Designing an antibody against a Burkholderia DUF2384 protein

A tryptophan sits in a helix of this target, a DUF2384 domain-containing protein from Burkholderia, close to a loop bearing prolines and a tyrosine. The binder, an antibody Fv, started out across both. All structures and binding effects here came from prediction, not measurement.

Target: MPIVSAQHFAAALHIDMQTLARLAHVHRNTISRLPGAESVQKYLRDALRVIRAATDISGDIRSTLFWYRNDPLPTFGYKTAEELISEGRTEDLLRYC

Starting binder: VH: EVKLVESEGGLVQPGSSMKFSCTASGFTFILSLMAWVRQVPGKGLEWVANIYGFKGYIDYLDSLKSRFIISRDNAKNILYLQMSSLKSEDTATYYCARNLTPYTFDYWGQGTTLTVSS VL: DIVMTQSQKFMSTSVGDRVSVTCKASQNVDNKLAWYQQKPGQSPKALIYSASSRASGVPDRFTGSGSGTDFTLTINNVQSEDLAYFCQQFSEKSWTFGGGTKLEIK

Modelled complex:
């Protein structure tokens, strides 16, 4: 499977590596030492799947990235897509989309 | 550039109905959290309702939810507020607003005034 | 509902002064607090989000501080006439504003 760049992902969402590490439930040194680590790559791929699904509906990647980080989802207790993916609820969120 | 333009306001009698629209441009409307916020003359701001992007879930100020209906037309990029059984206390300037992160209304329309008076 | 209280409705000041506008929440809102500026005849403009972060294009003479229940907007080098400042919080089901504080420039 291709390795997703944590650095490019973080840059696109305007987050730092400490934030990304917290979302992926790893120490930030894991991202720098083991960029292909399964826990990091699972988070990144799950996030990209949700972002792709929402972008297919919206037609605009920039608006989707704002939605991903910031819009509370009432159906999911007002959590954001970012939080839901971090909690392992990616499949529920994909069905929502 | 983000633009929010509310429809023309009006003077109505108590018990009447009124519908405001807000035309949005410069952003992807279907995903955006949209809101109505009102300002009573000489007083502060009062949140009226939100409508969330995508599935269009809605939250209302509890005291207004029996009389006010927020809705959206994602094909036309228009937000609506339908107001019924209007009372004098509904006299206010009504603003269309968009949420940007986190939990802040970053773009506001210029406002439209409703006056409810006999 | 969470009540946001701005105890001073009016504050007299002069150009160049430093003023502090306060806002108190009736219960803990963490850092989920915003500040808005409103000029006469205009719609509100976001100044501060997340209690202390400046919105894009807002000069650094505006600073937000506080968390939990007690919040302050500090305005250095006051420049404008008849400006109003409002705080706002978000909880899951409600968005409530303070009553506002109007600066009166002498």
């Amino acid at each position: 499977m291709p390795i997703v760049s944590a650095q490019h992902f973080a840059a696109a969402l305007h987050i730092d590596m400490q934030t990304l590490a917290r979302l992926a439930h790893v120490h930030r040194n894991t991202i720098s030492r083991l960029p292909g680590a399964e826990s990091v790559q699972k988070y990144l791929r799950d996030a990209l799947r949700v972002i792709r699904a929402a972008t297919d509906i919206s037609g605009d990647i920039r608006s989707t990235l704002f939605w991903y980080r910031n819009d509370p989802l009432p159906t999911f207790g007002y959590k954001t897509a970012e939080e839901l993916i971090s909690e392992g609820r990616t499949e529920d969120l994909l069905r929502y989309c | 550039e983000v633009k929010l333009v509310e429809s023309e306001g009006g003077l109505v009698q108590p018990g009447s109905s009124m519908k405001f629209s807000c035309t949005a441009s410069g952003f992807t409307f279907i995903l955006s959290l949209m809101a109505w916020v009102r300002q009573v003359p000489g007083k502060g701001l009062e949140w009226v309702a939100n409508i969330y992007g995508f599935k269009g879930y809605i939250d209302y100020l509890d005291s207004l939810k029996s009389r006010f209906i927020i809705s959206r037309d994602n094909a036309k990029n228009i937000l609506y507020l339908q107001m019924s059984s209007l009372k004098s206390e509904d006299t206010a300037t009504y603003y269309c607003a968009r949420n940007l992160t986190p939990y802040t209304f970053d773009y506001w329309g210029q406002g439209t005034t409703l006056t409810v008076s006999s | 509902d969470i009540v946001m209280t701005q105890s001073q409705k009016f504050m007299s000041t002069s150009v160049g002064d430093r003023v502090s506008v306060t806002c108190k929440a009736s219960q803990n809102v963490d850092n989920k607090l915003a500040w808005y500026q409103q000029k006469p005849g205009q719609s509100p403009k976001a100044l501060i989000y997340s209690a202390s972060s400046r919105a894009s294009g807002v000069p650094d003479r505006f600073t937000g501080s506080g968390s939990g229940t007690d919040f302050t907007l500090t305005i250095n080098n006051v420049q404008s006439e008849d400006l109003a400042y409002f705080c706002q919080q978000f909880s899951e089901k409600s968005w409530t504003f303070g009553g506002g504080t109007k600066l009166e420039i002498k």

The prefixes H: and L: mark the binder's heavy and light chains, each numbered sequentially rather than by an antibody scheme. Unprefixed residues belong to the target. A script chose the substitutions, and each variant was compared with the baseline, the best design up to that point.

Variant 1. With Y to F at position H:52 and Y to R at H:103, predicted binding weakened. H:Y52, in CDR-H2, had rested on P72 and P74, while H:Y103, in CDR-H3, had no stable contact. The variant could not be placed reliably, leaving the cause open.

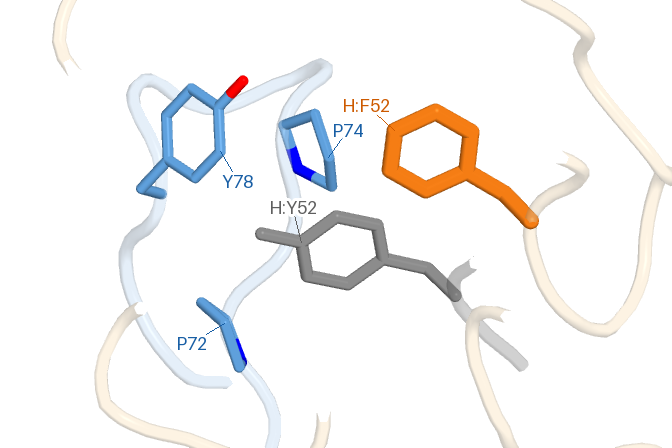
Y to F at H:52 near P72, P74 and Y78, with the old side chain gray, the new one orange and target residues blue. These views use one predicted model apiece and draw its polar contacts as dashes; the text counts only contacts that most of the models share.

Variant 2. Edited by Y to L at H:52, G to K at H:53, F to Y at H:54 and D to L at H:59, the binder was expected to bind less strongly. Its pose was uncertain. Leucine could not have kept H:D59's hydrogen bond to Y78, one possible cost of this CDR-H2 rewrite.

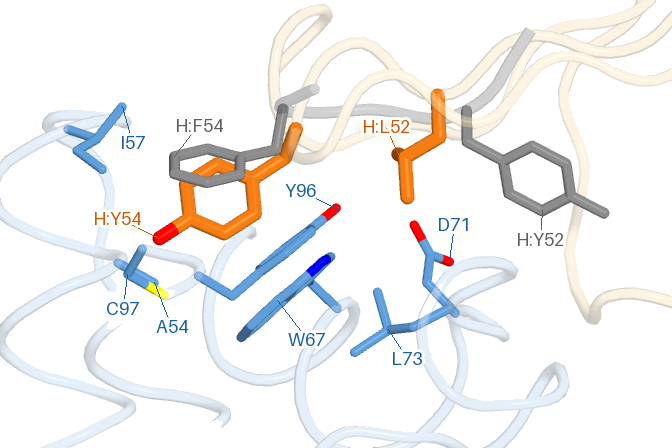
Y to L at H:52 and F to Y at H:54, overlaid on the earlier pose near I57, W67 and Y96.

Variant 3. When L to Q at H:31, K to L at H:55, Y to L at H:103 and E to I at L:92 were made, modelled binding got worse. Previously, H:L31 in CDR-H1 lay against S58, S63, T64 and W67, H:K55 hydrogen-bonded to Y96's backbone, and L:E92 touched Y78. No dependable pose showed what replaced those contacts.

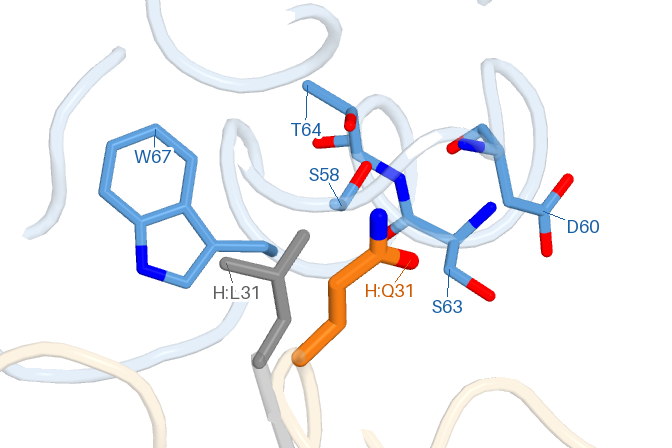
L to Q at H:31, overlaid on the earlier pose near S63, T64 and W67.

Variant 4. Predicted affinity for the variant with L to Y at H:31, Y to E at H:52, Y to K at H:57 and K to S at L:93 went up sharply. The binder shifted. H:Y31 hydrogen-bonded to S63 and T64 while touching W67, and H:E52 traded proline packing for a hydrogen bond to T75. H:K57 and L:S93 lost their predecessors' contacts, but H:N99 gained a bond to Y78. Good partners for the target's hydroxyls may have helped. All four substitutions entered the baseline.

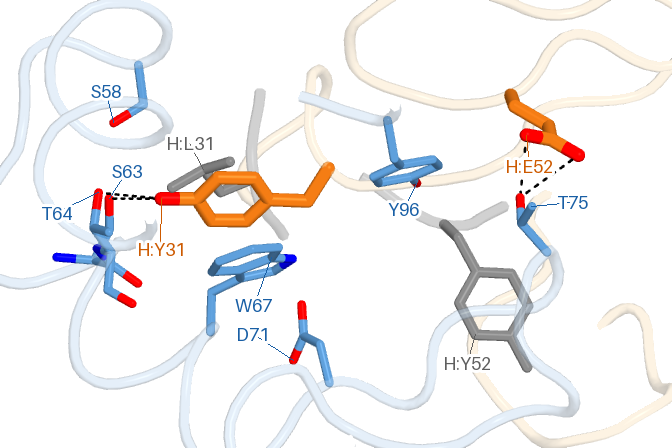
L to Y at H:31 and Y to E at H:52, with S63, T64, W67 and T75.

Variant 5. Applied together, Y to F at H:31, G to D at H:53 and T to I at H:101 were predicted to be highly detrimental. Lacking the hydroxyl, H:F31 made no hydrogen bonds to S63 or T64 and leaned toward A54 and I57. H:D53 bonded to Y96, but H:F54 lost A54 and W67, perhaps a poor trade. Position H:101 still only grazed Y78.

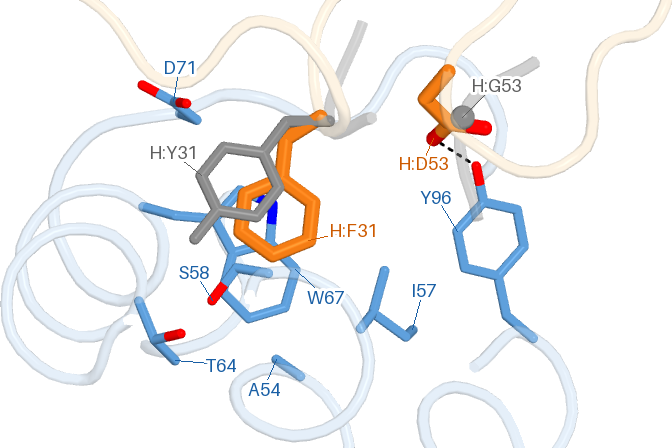
Y to F at H:31 and G to D at H:53, with I57, W67 and Y96.

Variant 6. E to D at H:52, G to D at H:53 and F to Y at H:54 brought a large loss in computed affinity. No trustworthy pose emerged. The shorter aspartate may have fallen short of T75, and H:F54 had occupied a largely hydrophobic patch of A54, I57, W67, Y96 and C97, where a hydroxyl might fit poorly.

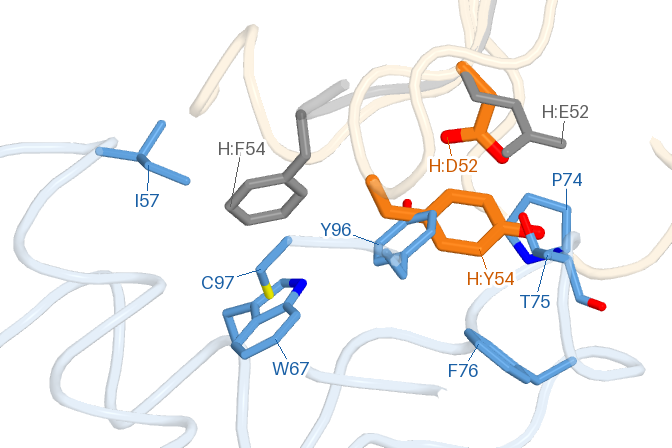
E to D at H:52 and F to Y at H:54, overlaid on the earlier pose near W67, T75 and Y96.

Variant 7. With I to F at H:30, P to L at H:102 and F to Y at L:90, predicted binding weakened greatly. H:I30 had touched I57, and the other two had flanked Y78. All three replacements were bulkier, but without a reliable pose, crowding remained a guess.

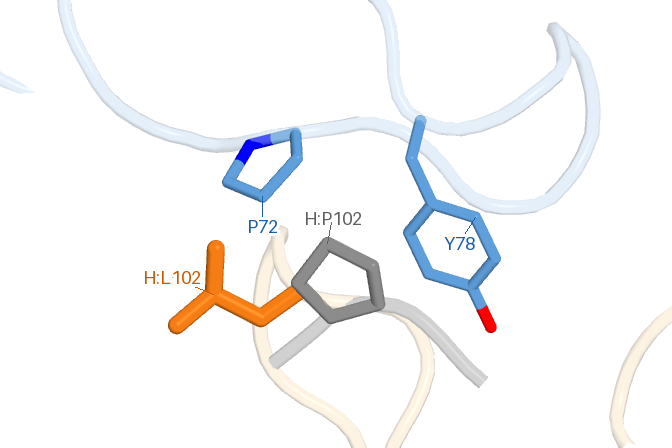
P to L at H:102, overlaid on the earlier pose near P72 and Y78.

Variant 8. Given F to Y at H:54, L to I at H:100 and Y to N at H:103, the binder was expected to bind far less strongly. H:L100 had lain on D71 and P72, and H:Y103 on Y78. Removing that aromatic ring may have mattered, though the new pose was too uncertain to tell.

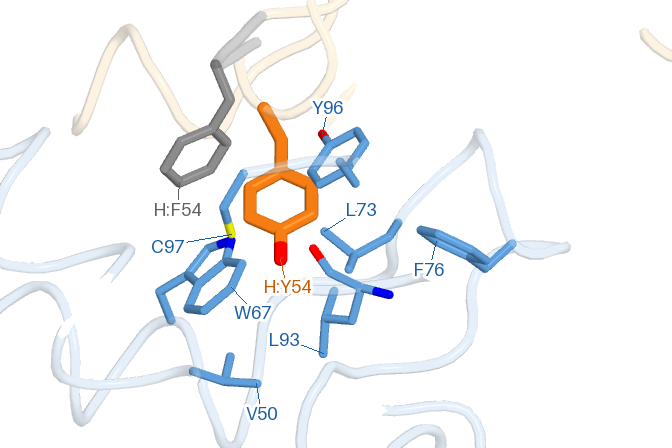
F to Y at H:54, overlaid on the earlier pose near W67, L73 and Y96.

Variant 9. Once I to V at H:30, Y to Q at H:31 and N to L at H:99 were made, modelled binding got better. The pose moved again. H:V30 met S58 instead of I57, and H:Q31's amide kept hydrogen bonds to S63 and T64. H:L99 gave up the bond to Y78, but H:N50 formed one and H:L33 settled against the ring. The gain may have come from this repositioning, and all three substitutions were kept.

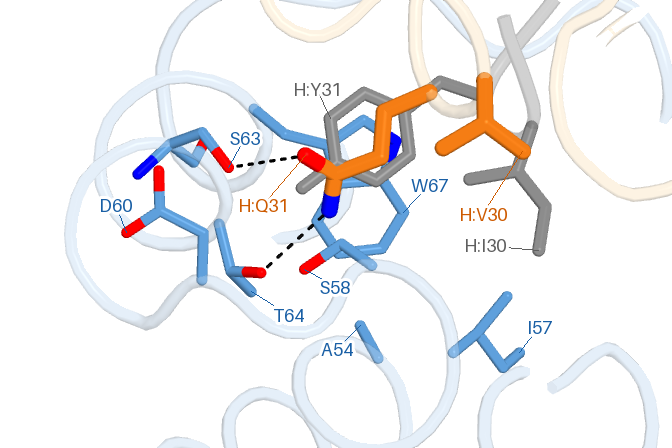
I to V at H:30 and Y to Q at H:31, with S58, S63, T64 and W67.

Variant 10. Predicted affinity for the variant with Q to L at H:31, K to N at H:57, A to F at L:55 and S to Y at L:91 went down. H:L31 still touched S58 and W67 but lost the hydrogen bonds. H:N57 swapped packing on P74 and T75 for a bond to T75, and neither light-chain residue engaged the target. The contacts singled out no culprit.

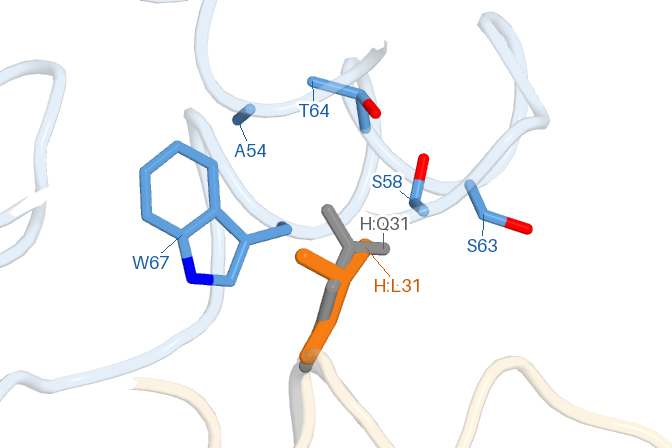
Q to L at H:31, with S58, S63, T64 and W67.

Variant 11. Applied to the baseline, F to Y at H:54, Y to F at H:103 and F to P at L:90 were predicted to be detrimental. H:Y54 lost touch with A54. H:F103 reached P72 but, lacking a hydroxyl, dropped the hydrogen bond to Y78's backbone, and L:P90 left Y78 altogether. A looser hold on that tyrosine plausibly contributed.

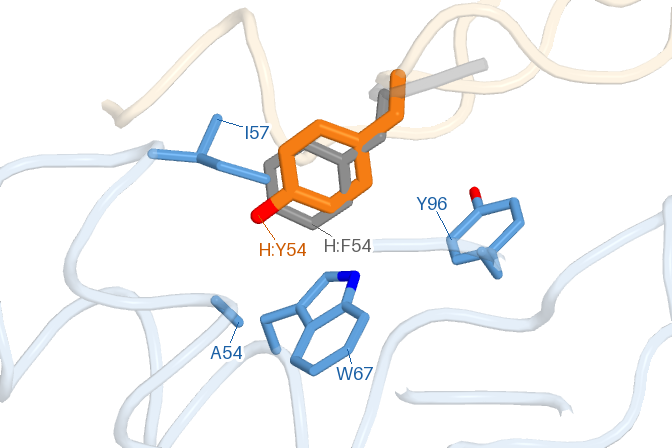
F to Y at H:54, with A54, I57, W67 and Y96.

Variant 12. V to S at H:30, E to L at H:52 and K to N at H:57 gave a large loss in computed affinity. The variant could not be positioned with confidence. H:E52 had hydrogen-bonded to Y96 and to T75's side chain and backbone, which leucine's hydrocarbon could not do, a likely part of the loss.

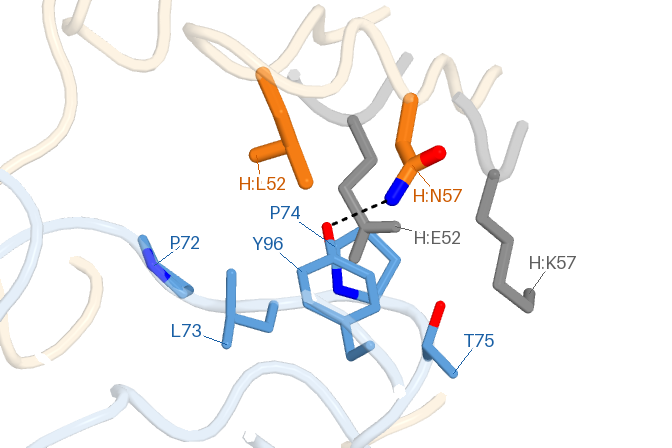
E to L at H:52 and K to N at H:57, with P74, T75 and Y96.

Variant 13. With Q to L at H:31 and S to M at H:32, predicted binding improved. H:L31 surrendered the bonds to S63 and T64, but its backbone bonded to W67. Where serine had merely brushed D71, H:M32 lay against F66, W67 and D71, and H:R98 also reached F66. Methionine's long, flexible side chain probably suited this aromatic surface. Both substitutions were carried forward.

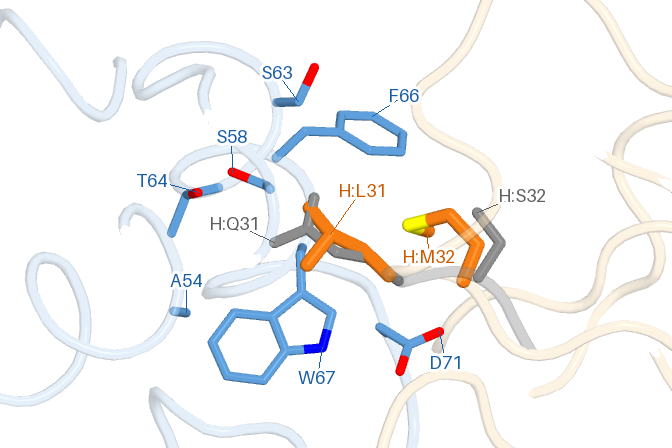
Q to L at H:31 and S to M at H:32, with F66, W67 and D71.

Variant 14. Edited by K to L at H:55, T to S at H:101 and S to P at L:93, the binder was expected to bind less strongly. H:L55 and L:P93 kept their respective partners, Y96 and Y78. H:S101 retained the backbone hydrogen bond with N70 but no longer packed against N70 or T80, suggesting that threonine's methyl group was useful. L:F90 also lost Y78.

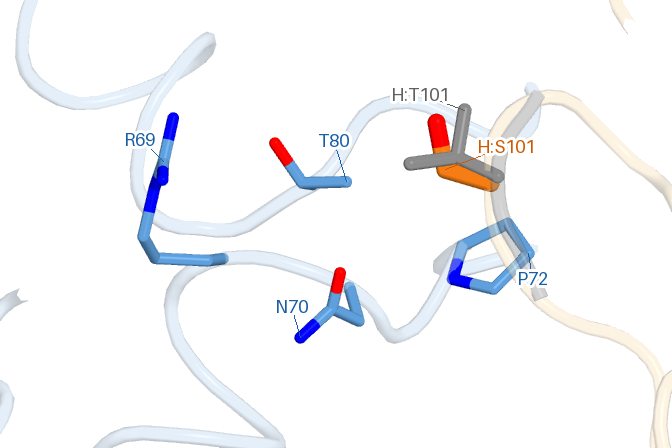
T to S at H:101, with N70, P72 and T80.

Variant 15. When M to S at H:32 and L to T at H:100 were made, modelled binding got worse. H:S32 lost F66 and W67, H:T100 kept F66 but lost N70, and H:L33's backbone bond to D71 disappeared. Both smaller side chains seemed to leave the helix less well covered.

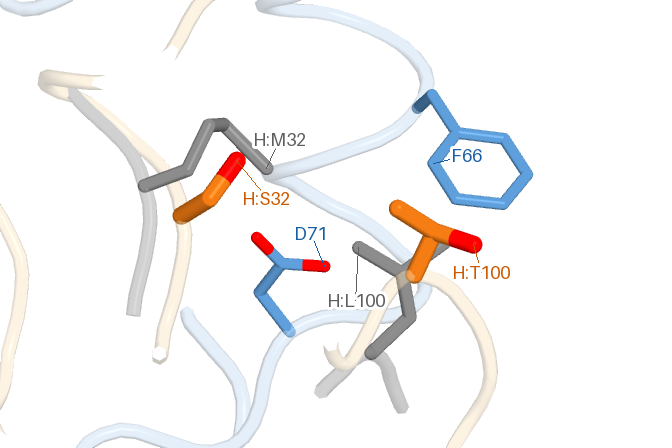
M to S at H:32 and L to T at H:100 near F66 and D71, with the old binder overlaid on the new pose.

Variant 16. Predicted affinity for the variant with T to A at H:28, K to P at H:55 and W to F at L:95 went up. H:A28 gave up a hydrogen bond to S63, while H:V30 and H:L31 both reached I57. H:P55 added T75 to its contact with Y96, and L:F95 stayed on Y78. The extra nonpolar packing may have outweighed lost hydrogen bonds, including H:E52's to Y96. All three substitutions were kept.

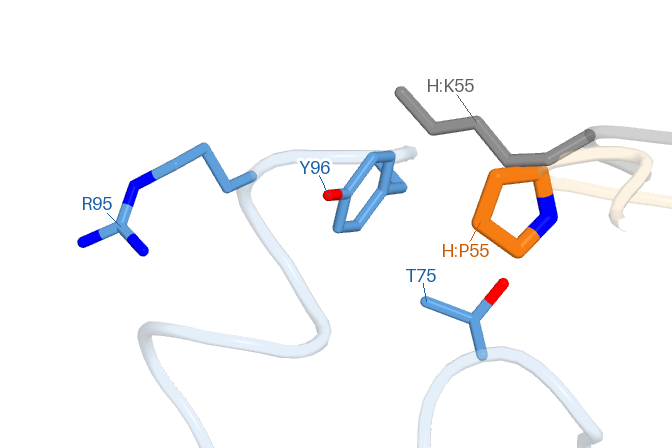
K to P at H:55, with T75, R95 and Y96.

That variant was the best overall, with a confidently modelled interface and far stronger predicted binding than the starting binder.

Final binder: VH: EVKLVESEGGLVQPGSSMKFSCTASGFAFVLMLMAWVRQVPGKGLEWVANIEGFPGKIDYLDSLKSRFIISRDNAKNILYLQMSSLKSEDTATYYCARLLTPYTFDYWGQGTTLTVSS VL: DIVMTQSQKFMSTSVGDRVSVTCKASQNVDNKLAWYQQKPGQSPKALIYSASSRASGVPDRFTGSGSGTDFTLTINNVQSEDLAYFCQQFSESSFTFGGGTKLEIK

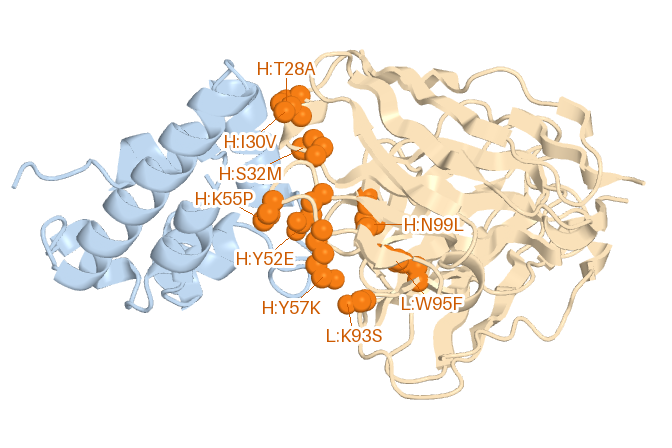
The final complex, with the target pale blue, the binder pale orange and side chains changed from the start as orange spheres.

Since no substitution was tried alone, the lessons are inferences. On the helices, the predictions favored nonpolar cover for I57, F66 and W67, from valine at H:30, leucine at H:31 and H:100, methionine at H:32 and phenylalanine at H:54. Position H:31 was flexible: tyrosine and glutamine also served, by hydrogen-bonding to S63 and T64.

Along the loop, they favored glutamate at H:52 to bond with T75, proline at H:55 against T75 and Y96, and threonine at H:101 against N70 and T80. Y78 drew hydrogen bonds from H:N50, H:D59 and H:Y103, and packing from H:L33, L:F90 and L:F95.

The predictions argued against replacing H:E52 with leucine or aspartate, shrinking H:32, H:100 or H:101, and stripping partners from Y78. Every variant with tyrosine at H:54 also fared worse, so they favored leaving that phenylalanine alone.